Mutating a nanobody against a phage Holliday junction resolvase

The target is a phage Holliday junction resolvase from Bacillales incertae sedis, possibly a single domain of it: MKTFAGTIRFFVEGVPVPKARPRVVRRPNGSAYAYTPKRTREWEELIAWVARQKIEKPFEGPVRMELTFFLPRPKNGKSPFPVHRFDADNLGKSAIDALNGVAVVDDGQIVELIIRKRYGDPAGVKIEIEAL

The starting binder is a nanobody, numbered sequentially along its chain: QVKLQESGGGLVQPGGSLRLSCASSVPLSSLNANGWYRQAPGKQRELVAGILSSGYIIYADSVKGRFTISRDDAKNTVFLQMNSLTTEDTAVYYCNAFIYRRGRAYDYWGQGTQVTVSS

In silico complex, binder last:
């Protein structure tokens, strides 16, 4: 059973990592290849693995997705919102890439997307997916 | 194709210990995660413990402090040390390998090994 009323909710604990640009490495012969930085790869693997525990089969139709990222508050941080740390879209892109092929068959199925940044303890991402 | 072989299950009295092993047909470094799951009669399969390729470990709350997952990359084997067993631990235990590549997830399962905790 996917959800109560067609919604799946779960939390992935860990300090969120935004999608980083792939690094380009030159070989001695002048050719190049790209790779994903280790921190981004590890965060995405964790999301995918946790999502697999909660979702036996990917959603196949249109979905609404909500992602709430809880970031650690800096020692002297006084702002109510984390306005100077990580772009919400880059945080969302990393999580969506991790959920592609796990929570949804294709991320094109996401017809409504809400991304929130907040301070929170523990740090992590709350993921909500609702079949429409 | 990843093939997984569990061993080490059996009958044990409450308070006892068992060590489960899972041999992998491929290097563990080629997998994104390995896990132990269990399924008791009439219940859904649940995660017991998991270990990511990064070394990050997750335990179910019900087994924290009693169970330890580990891996031996040289032997391509994942272990589950189960201590202080109770009757609630009775289940078929399955080894899992998880591969995530380019937005596609693959799970591979062993055939399972029975653990029975009974007086």
């Amino acid at each position: 059973m996917k959800t109560f009323a067609g919604t799946i909710r779960f939390f992935v604990e860990g300090v969120p990592v935004p999608k980083a640009r792939p690094r380009v490495v030159r070989r001695p012969n002048g050719s190049a290849y790209a790779y994903t930085p280790k921190r981004t790869r590890e965060w995405e693997e964790l999301i995918a693995w946790v999502a697999r525990q909660k979702i036996e089969k990917p959603f196949e139709g249109p979905v609404r997705m909500e992602l709430t990222f809880f970031l650690p508050r800096p020692k002297n941080g006084k702002s109510p919102f984390p306005v100077h740390r990580f772009d919400a879209d880059n945080l969302g892109k990393s999580a969506i890439d991790a959920l592609n092929g796990v929570a949804v068959v294709d991320d094109g199925q996401i017809v409504e997307l809400i991304i929130r940044k907040r301070y929170g303890d523990p740090a992590g991402v709350k993921i909500e997916i609702e079949a429409l | 194709q990843v093939k997984l072989q569990e061993s080490g299950g059996g009958l044990v009295q409450p308070g006892g210990s068992l060590r489960l092993s899972c041999a992998s047909s491929v290097p563990l470094s080629s997998l994104n995660a390995n896990g132990w799951y269990r399924q008791a009669p009439g219940k859904q399969r649940e995660l017991v413990a998991g270990i990511l390729s990064s070394g990050y470990i997750i335990y179910a709350d019900s087994v924290k402090g009693r169970f330890t997952i580990s891996r031996d990359d040289a032997k391509n084997t994942v272990f589950l040390q189960m201590n202080s067993l109770t009757t609630e631990d009775t289940a078929v235990y399955y080894c899992n390998a998880f591969i995530y590549r380019r937005g596609r997830a693959y799970d591979y399962w062993g055939q399972g090994t029975q653990v029975t905790v009974s007086s």

All structures and binding outcomes here come from computation, and none has been measured.

Is Tyr100Leu, in the binder's CDR3, harmful or helpful to the complex? Neither; it is predicted to be roughly neutral, so the starting design remains our reference. Tyrosine packs against the target's Ala48, Ala98 and Val102 and hydrogen-bonds to the backbone of Asp97 and Ala98. Leucine only grazes Ala48 and Val102, so the contacts do not explain why it keeps pace.

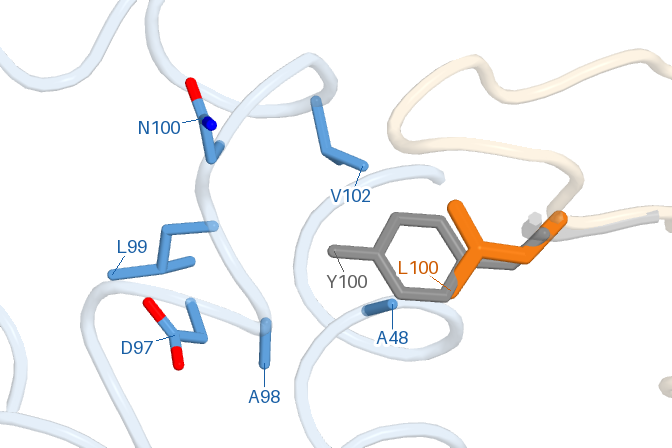
Tyr100Leu, with the old side chain gray, the new one orange, and target residues including Ala48, Asp97, Ala98 and Val102 blue. Here and below, any dashes link polar atoms that lie close in one sampled model; the text counts only contacts that most of the models share.

Does the Phe98Asn variant show enhanced affinity over the reference? No, predicted affinity is greatly diminished. This CDR3 phenylalanine lies against Ala48, Trp49 and Arg52 on a target helix. With asparagine the complex cannot be placed reliably, perhaps because a small polar amide covers that surface poorly.

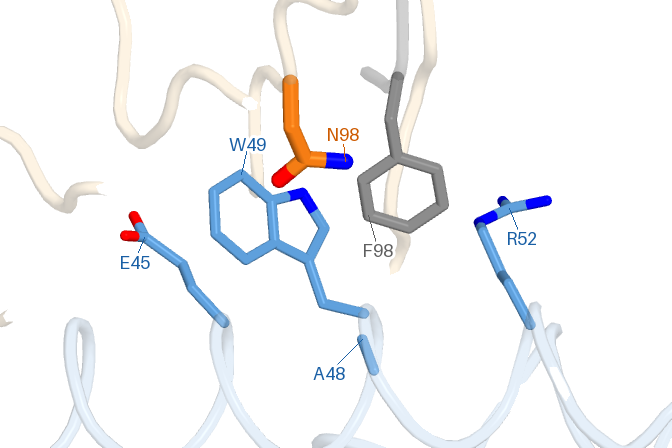
Phe98Asn beside the target's Ala48, Trp49 and Arg52.

If we introduced Ala33Leu+Gly50Glu, should we expect the binder to improve? No, expect a steep decline. Ala33 in CDR1 rests on the target's Trp49, which Gly50 in CDR2 just brushes. No dependable binding geometry emerges. Larger side chains may crowd the tryptophan, though we cannot apportion the blame.

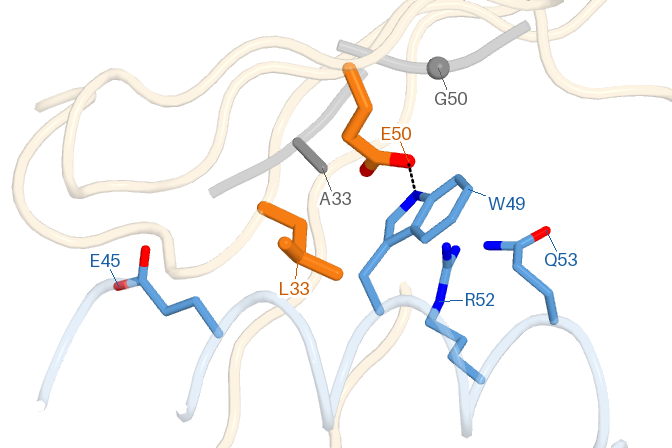
Ala33Leu+Gly50Glu around the target's Trp49.

Will Asn32Tyr let the binder engage the target more strongly? No, less strongly, the prediction says. Asn32 in CDR1 hydrogen-bonds to the target's Glu45. The variant's placement is uncertain, so we can only suspect that a bulky ring fits badly where the short amide sat.

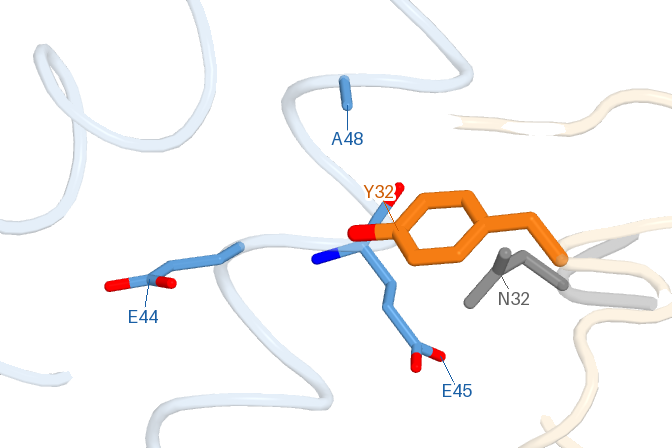
Asn32Tyr near the target's Glu44, Glu45 and Ala48.

Can you tell whether Tyr100His damages the interface? It does not; modelled binding benefits greatly, and this variant becomes the reference. Histidine keeps tyrosine's packing on the target's Ala48, Ala98 and Val102 and its bond to the Ala98 backbone, but exchanges the Asp97 backbone for that of Asn100. The binder's Asn32 also gains packing on Glu45. The compact ring, able to donate and accept hydrogen bonds, plausibly suits the backbone where this target helix runs into a loop.

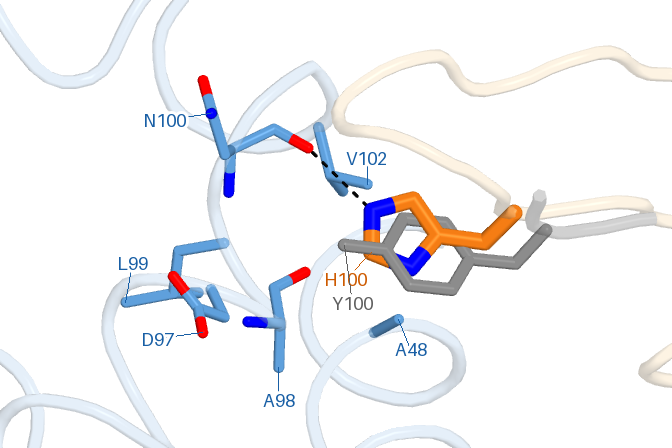
Tyr100His among the target's Ala48, Asp97, Ala98, Asn100 and Val102.

Any binding penalty from Asn32His+Ser53Glu? Yes, a penalty is predicted. In the reference, both Asn32 and the CDR2 residue Ser53 hydrogen-bond to the target's Glu45. His32 merely packs against it, while Glu53 brings a second negative charge close. Lost bonds and repulsion could both contribute.

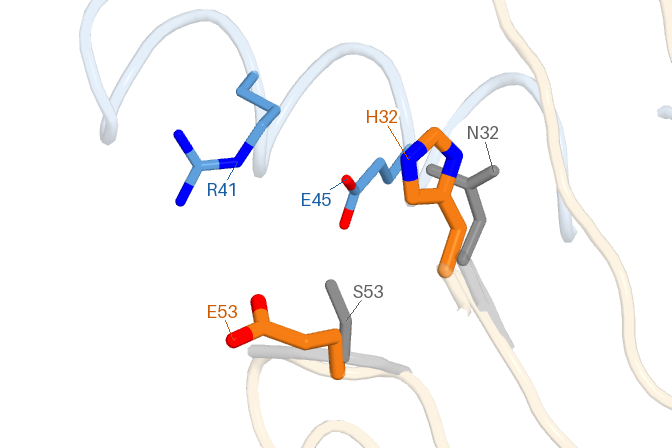
Asn32His+Ser53Glu near the target's Arg41 and Glu45.

Is Ser53Tyr+Phe98Ile helpful or harmful? Very harmful, by the prediction. The pair replaces the serine bonded to the target's Glu45 and the ring that covers Ala48, Trp49 and Arg52, and the model cannot settle on a trustworthy complex. Branched isoleucine may be a poor substitute for a flat ring, but Tyr53 could also be responsible.

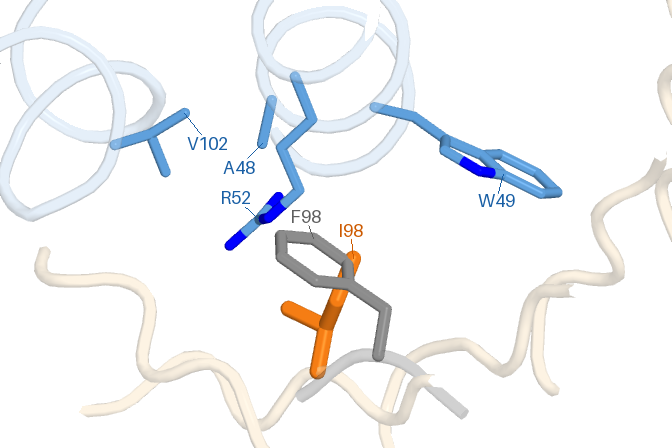
Phe98Ile beside the target's Ala48, Trp49 and Arg52.

Does His100Tyr+Asp107Phe enhance affinity? No, computed affinity is diminished. Tyr100 adds packing on the target's Glu45 but bonds to the backbone of Asp97 in place of Asn100. Phe107, in CDR3, lies against Trp49 and Arg52, giving up aspartate's salt bridge to that arginine. The binder's Asn32 also loses its packing on Glu45, and Ser53 its hydrogen bond. Extra packing apparently fails to repay the lost polar contacts.

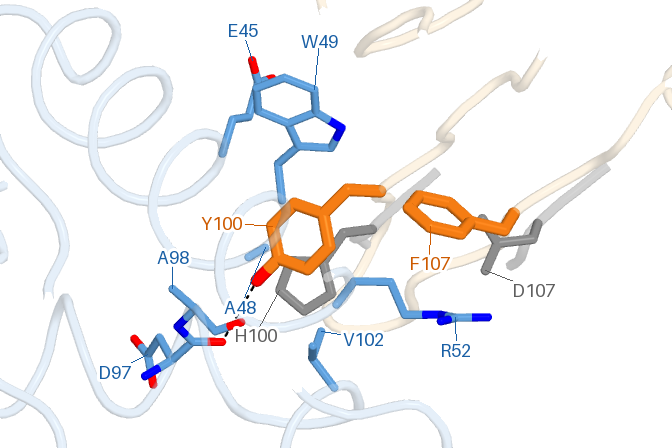
His100Tyr+Asp107Phe with the target's Glu45, Trp49, Arg52, Asp97 and Ala98.

Should we expect improvement from Gly50Leu+His100Met? No, expect a large decline. Met100 retains only the contact with the target's Ala48, having no polar ring to bond to the backbone. Leu50 now presses on Trp49, while the binder's Ala33 and Leu52 lose that tryptophan. Tyr56 moves from the target's Leu46 to Glu42, and Ser53 and Ser54 form new hydrogen bonds to Glu45 and Glu42. The binder seems to have shifted, possibly pushed by the leucine, though either mutation could be costly.

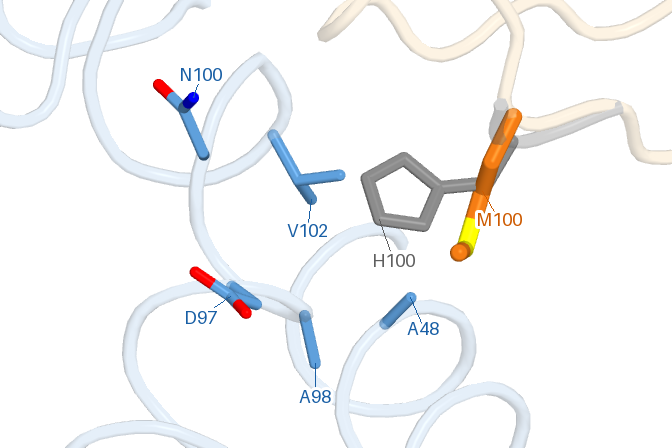
His100Met among the target's Ala48, Ala98, Asn100 and Val102.

Will Phe98Met let the binder engage more strongly? No, far less strongly in the model. Methionine still reaches the target's Trp49 and Arg52 but misses Ala48. Since this mutation stands alone, we can infer that hydrophobicity is insufficient here, and that the broad, rigid ring probably matters.

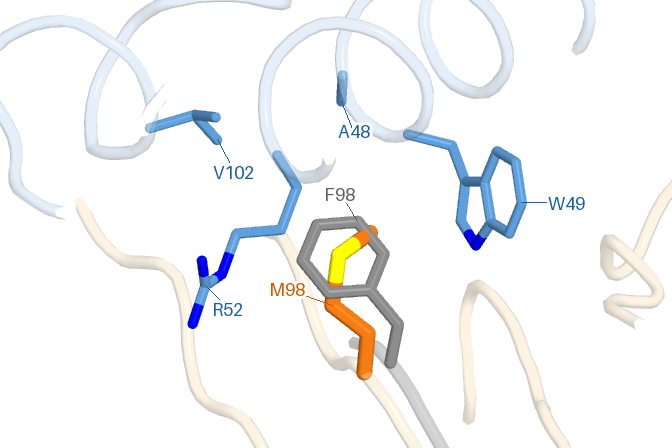
Phe98Met beside the target's Ala48, Trp49 and Arg52.

Does Asn32Ser+Ser53Arg damage the interface? No, predicted binding benefits, and both mutations enter the reference. Ser32 preserves the hydrogen bond and packing with the target's Glu45. Arg53 replaces serine's hydrogen bond with a salt bridge to that glutamate and packs against the target's Arg41, despite their like charges. The binder's His100 loses its packing on Val102. Charge pairing is an attractive explanation, although neither mutation is tested alone.

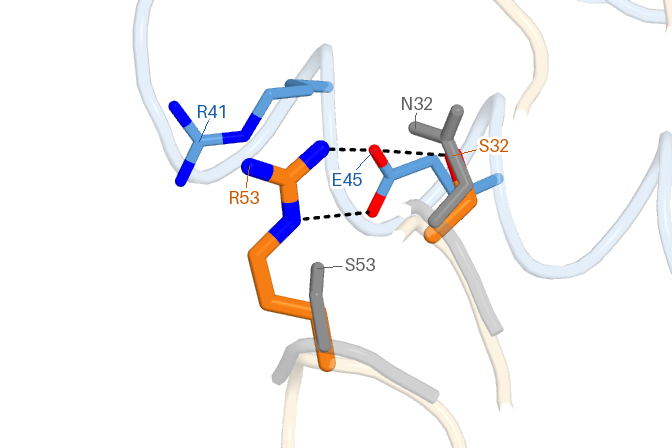
Asn32Ser+Ser53Arg near the target's Arg41 and Glu45.

Any penalty from Ile58Asp+Asp107Glu? None; the model gives a bonus, and this pair is carried into the reference too. In CDR2, Ile58 packs on the target's Trp49, whereas Asp58 hydrogen-bonds to it, presumably through the indole NH. Glu107 keeps the salt bridge to the target's Arg52 and, being one carbon longer, also packs against it. Either change could supply the gain.

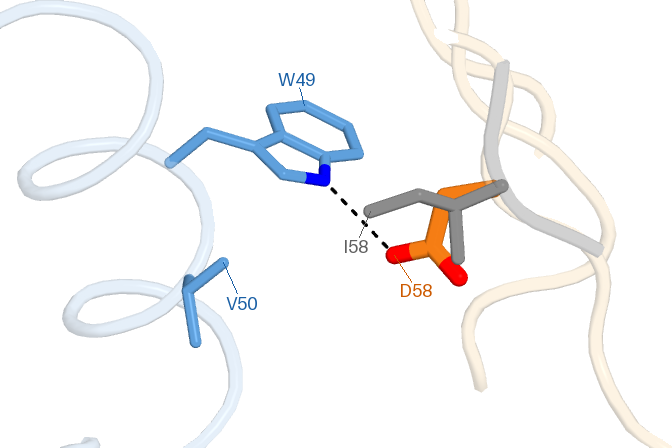
Ile58Asp beside the target's Trp49 and Val50.

Is Tyr56Ile+Glu107Asp harmful or helpful? Neither; the prediction is about level, and the reference stays. Ile56 in CDR2 packs on the target's Leu46 as tyrosine does. Asp107 loses the extra packing on Arg52 but holds the salt bridge. Unless the two effects cancel, charge seems to matter more than length at binder position 107.

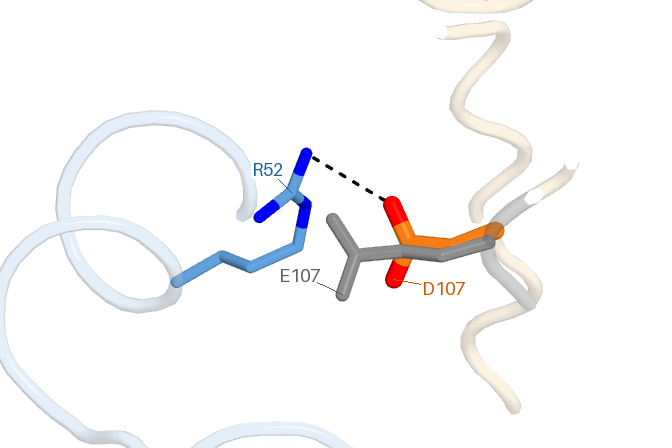
Glu107Asp facing the target's Arg52.

Does His100Tyr, by itself, show enhanced affinity over the reference? No, modelled affinity is diminished. Tyrosine regains packing on the target's Val102, yet again trades the Asn100 backbone bond for one to Asp97. The preference for histidine thus survives the other mutations, and may reflect hydrogen-bond geometry more than the amount of packing.

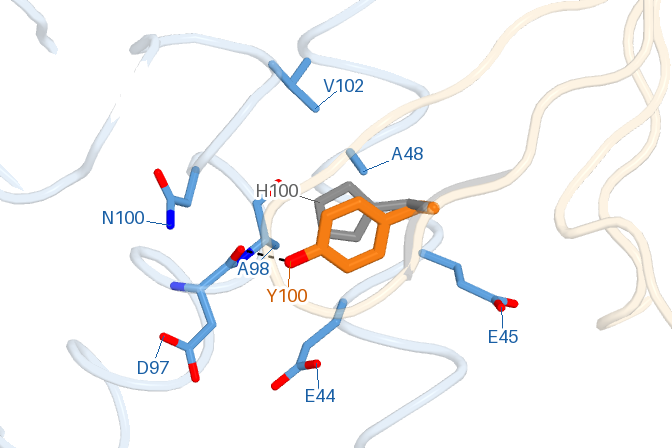
His100Tyr among the target's Ala48, Asp97, Ala98, Asn100 and Val102.

If we introduced Phe98Pro+Gly103Ala, should the binder improve? No, expect a decline. Proline keeps only Trp49 of phenylalanine's three target partners, and may also constrain CDR3. In the same loop, Ala103 packs on the target's Asn100, which glycine only skims, while the binder's Ser32 loses its hydrogen bond to Glu45. The missing ring is a likely, though not isolated, cause.

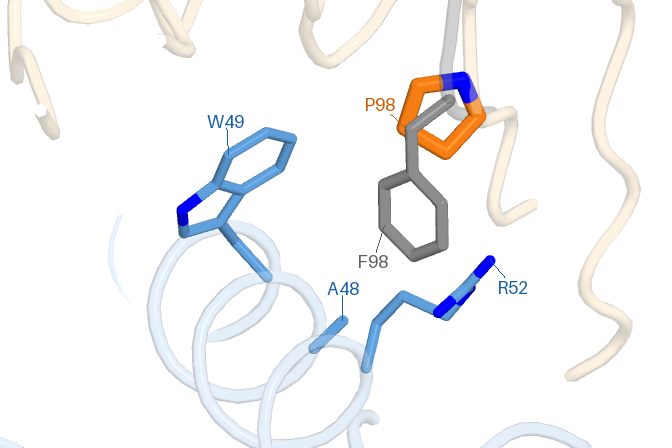
Phe98Pro beside the target's Ala48, Trp49 and Arg52.

Will Leu52Tyr+Arg53Gln let the binder engage more strongly? No, it is predicted to engage much less strongly. Tyr52 in CDR2 keeps leucine's packing on the target's Leu46 and Trp49 and gains a hydrogen bond to Trp49, but the binder's Asp58 loses its own. Neutral Gln53 hardly reaches Glu45, giving up the salt bridge and the packing on Arg41. Both the lost charge and competition for the tryptophan may matter.

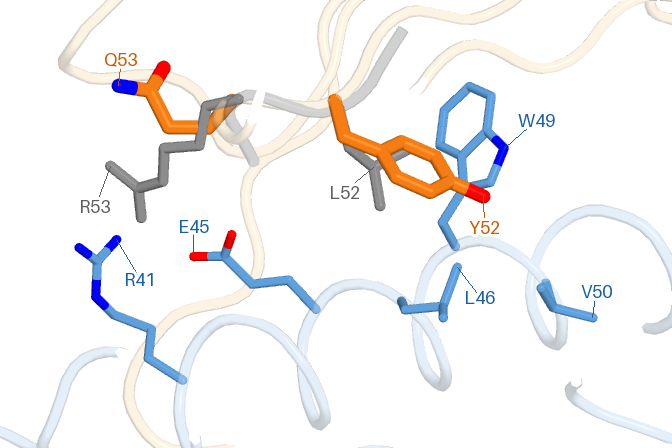
Leu52Tyr+Arg53Gln with the target's Arg41, Glu45, Leu46 and Trp49.

The best design therefore carries Asn32Ser+Ser53Arg+Ile58Asp+Tyr100His+Asp107Glu. It is predicted to bind far better than the start, with a confidently modelled interface: QVKLQESGGGLVQPGGSLRLSCASSVPLSSLSANGWYRQAPGKQRELVAGILRSGYIDYADSVKGRFTISRDDAKNTVFLQMNSLTTEDTAVYYCNAFIHRRGRAYEYWGQGTQVTVSS

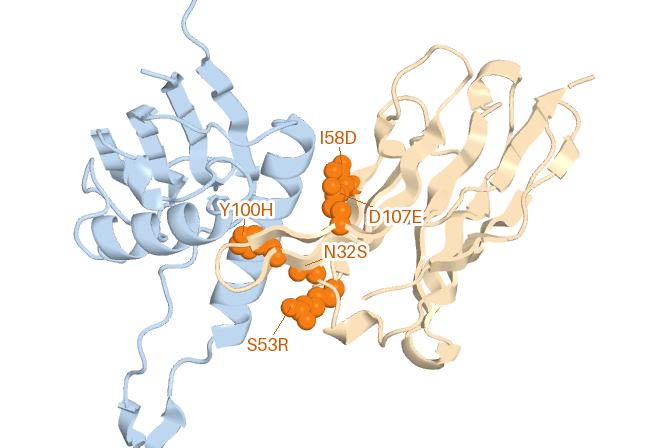
The final complex, with the target pale blue, the binder pale orange and the side chains that differ from the start as orange spheres.

So what does this target want? Around its Trp49, the predictions favor phenylalanine at binder position 98, small residues at 33 and 50, and leucine at 52, with Asp58 as a hydrogen-bond partner. They favor histidine at binder position 100, bonded to the backbone of the target's Ala98 and Asn100. The target's Glu45 is best met by a small polar residue at 32 together with arginine at 53, its Arg52 by either acidic residue at 107, and its Leu46 by tyrosine or isoleucine at 56. The binder's framework residues Tyr37 and Leu47, never varied, contact the target's Gln53.

The predictions argue against replacing the binder's Phe98 or His100, or putting a ring at 32. More tentatively, since the evidence comes from paired mutations, they disfavor crowding the target's Trp49, placing negative charge beside its Glu45, and giving up either salt bridge.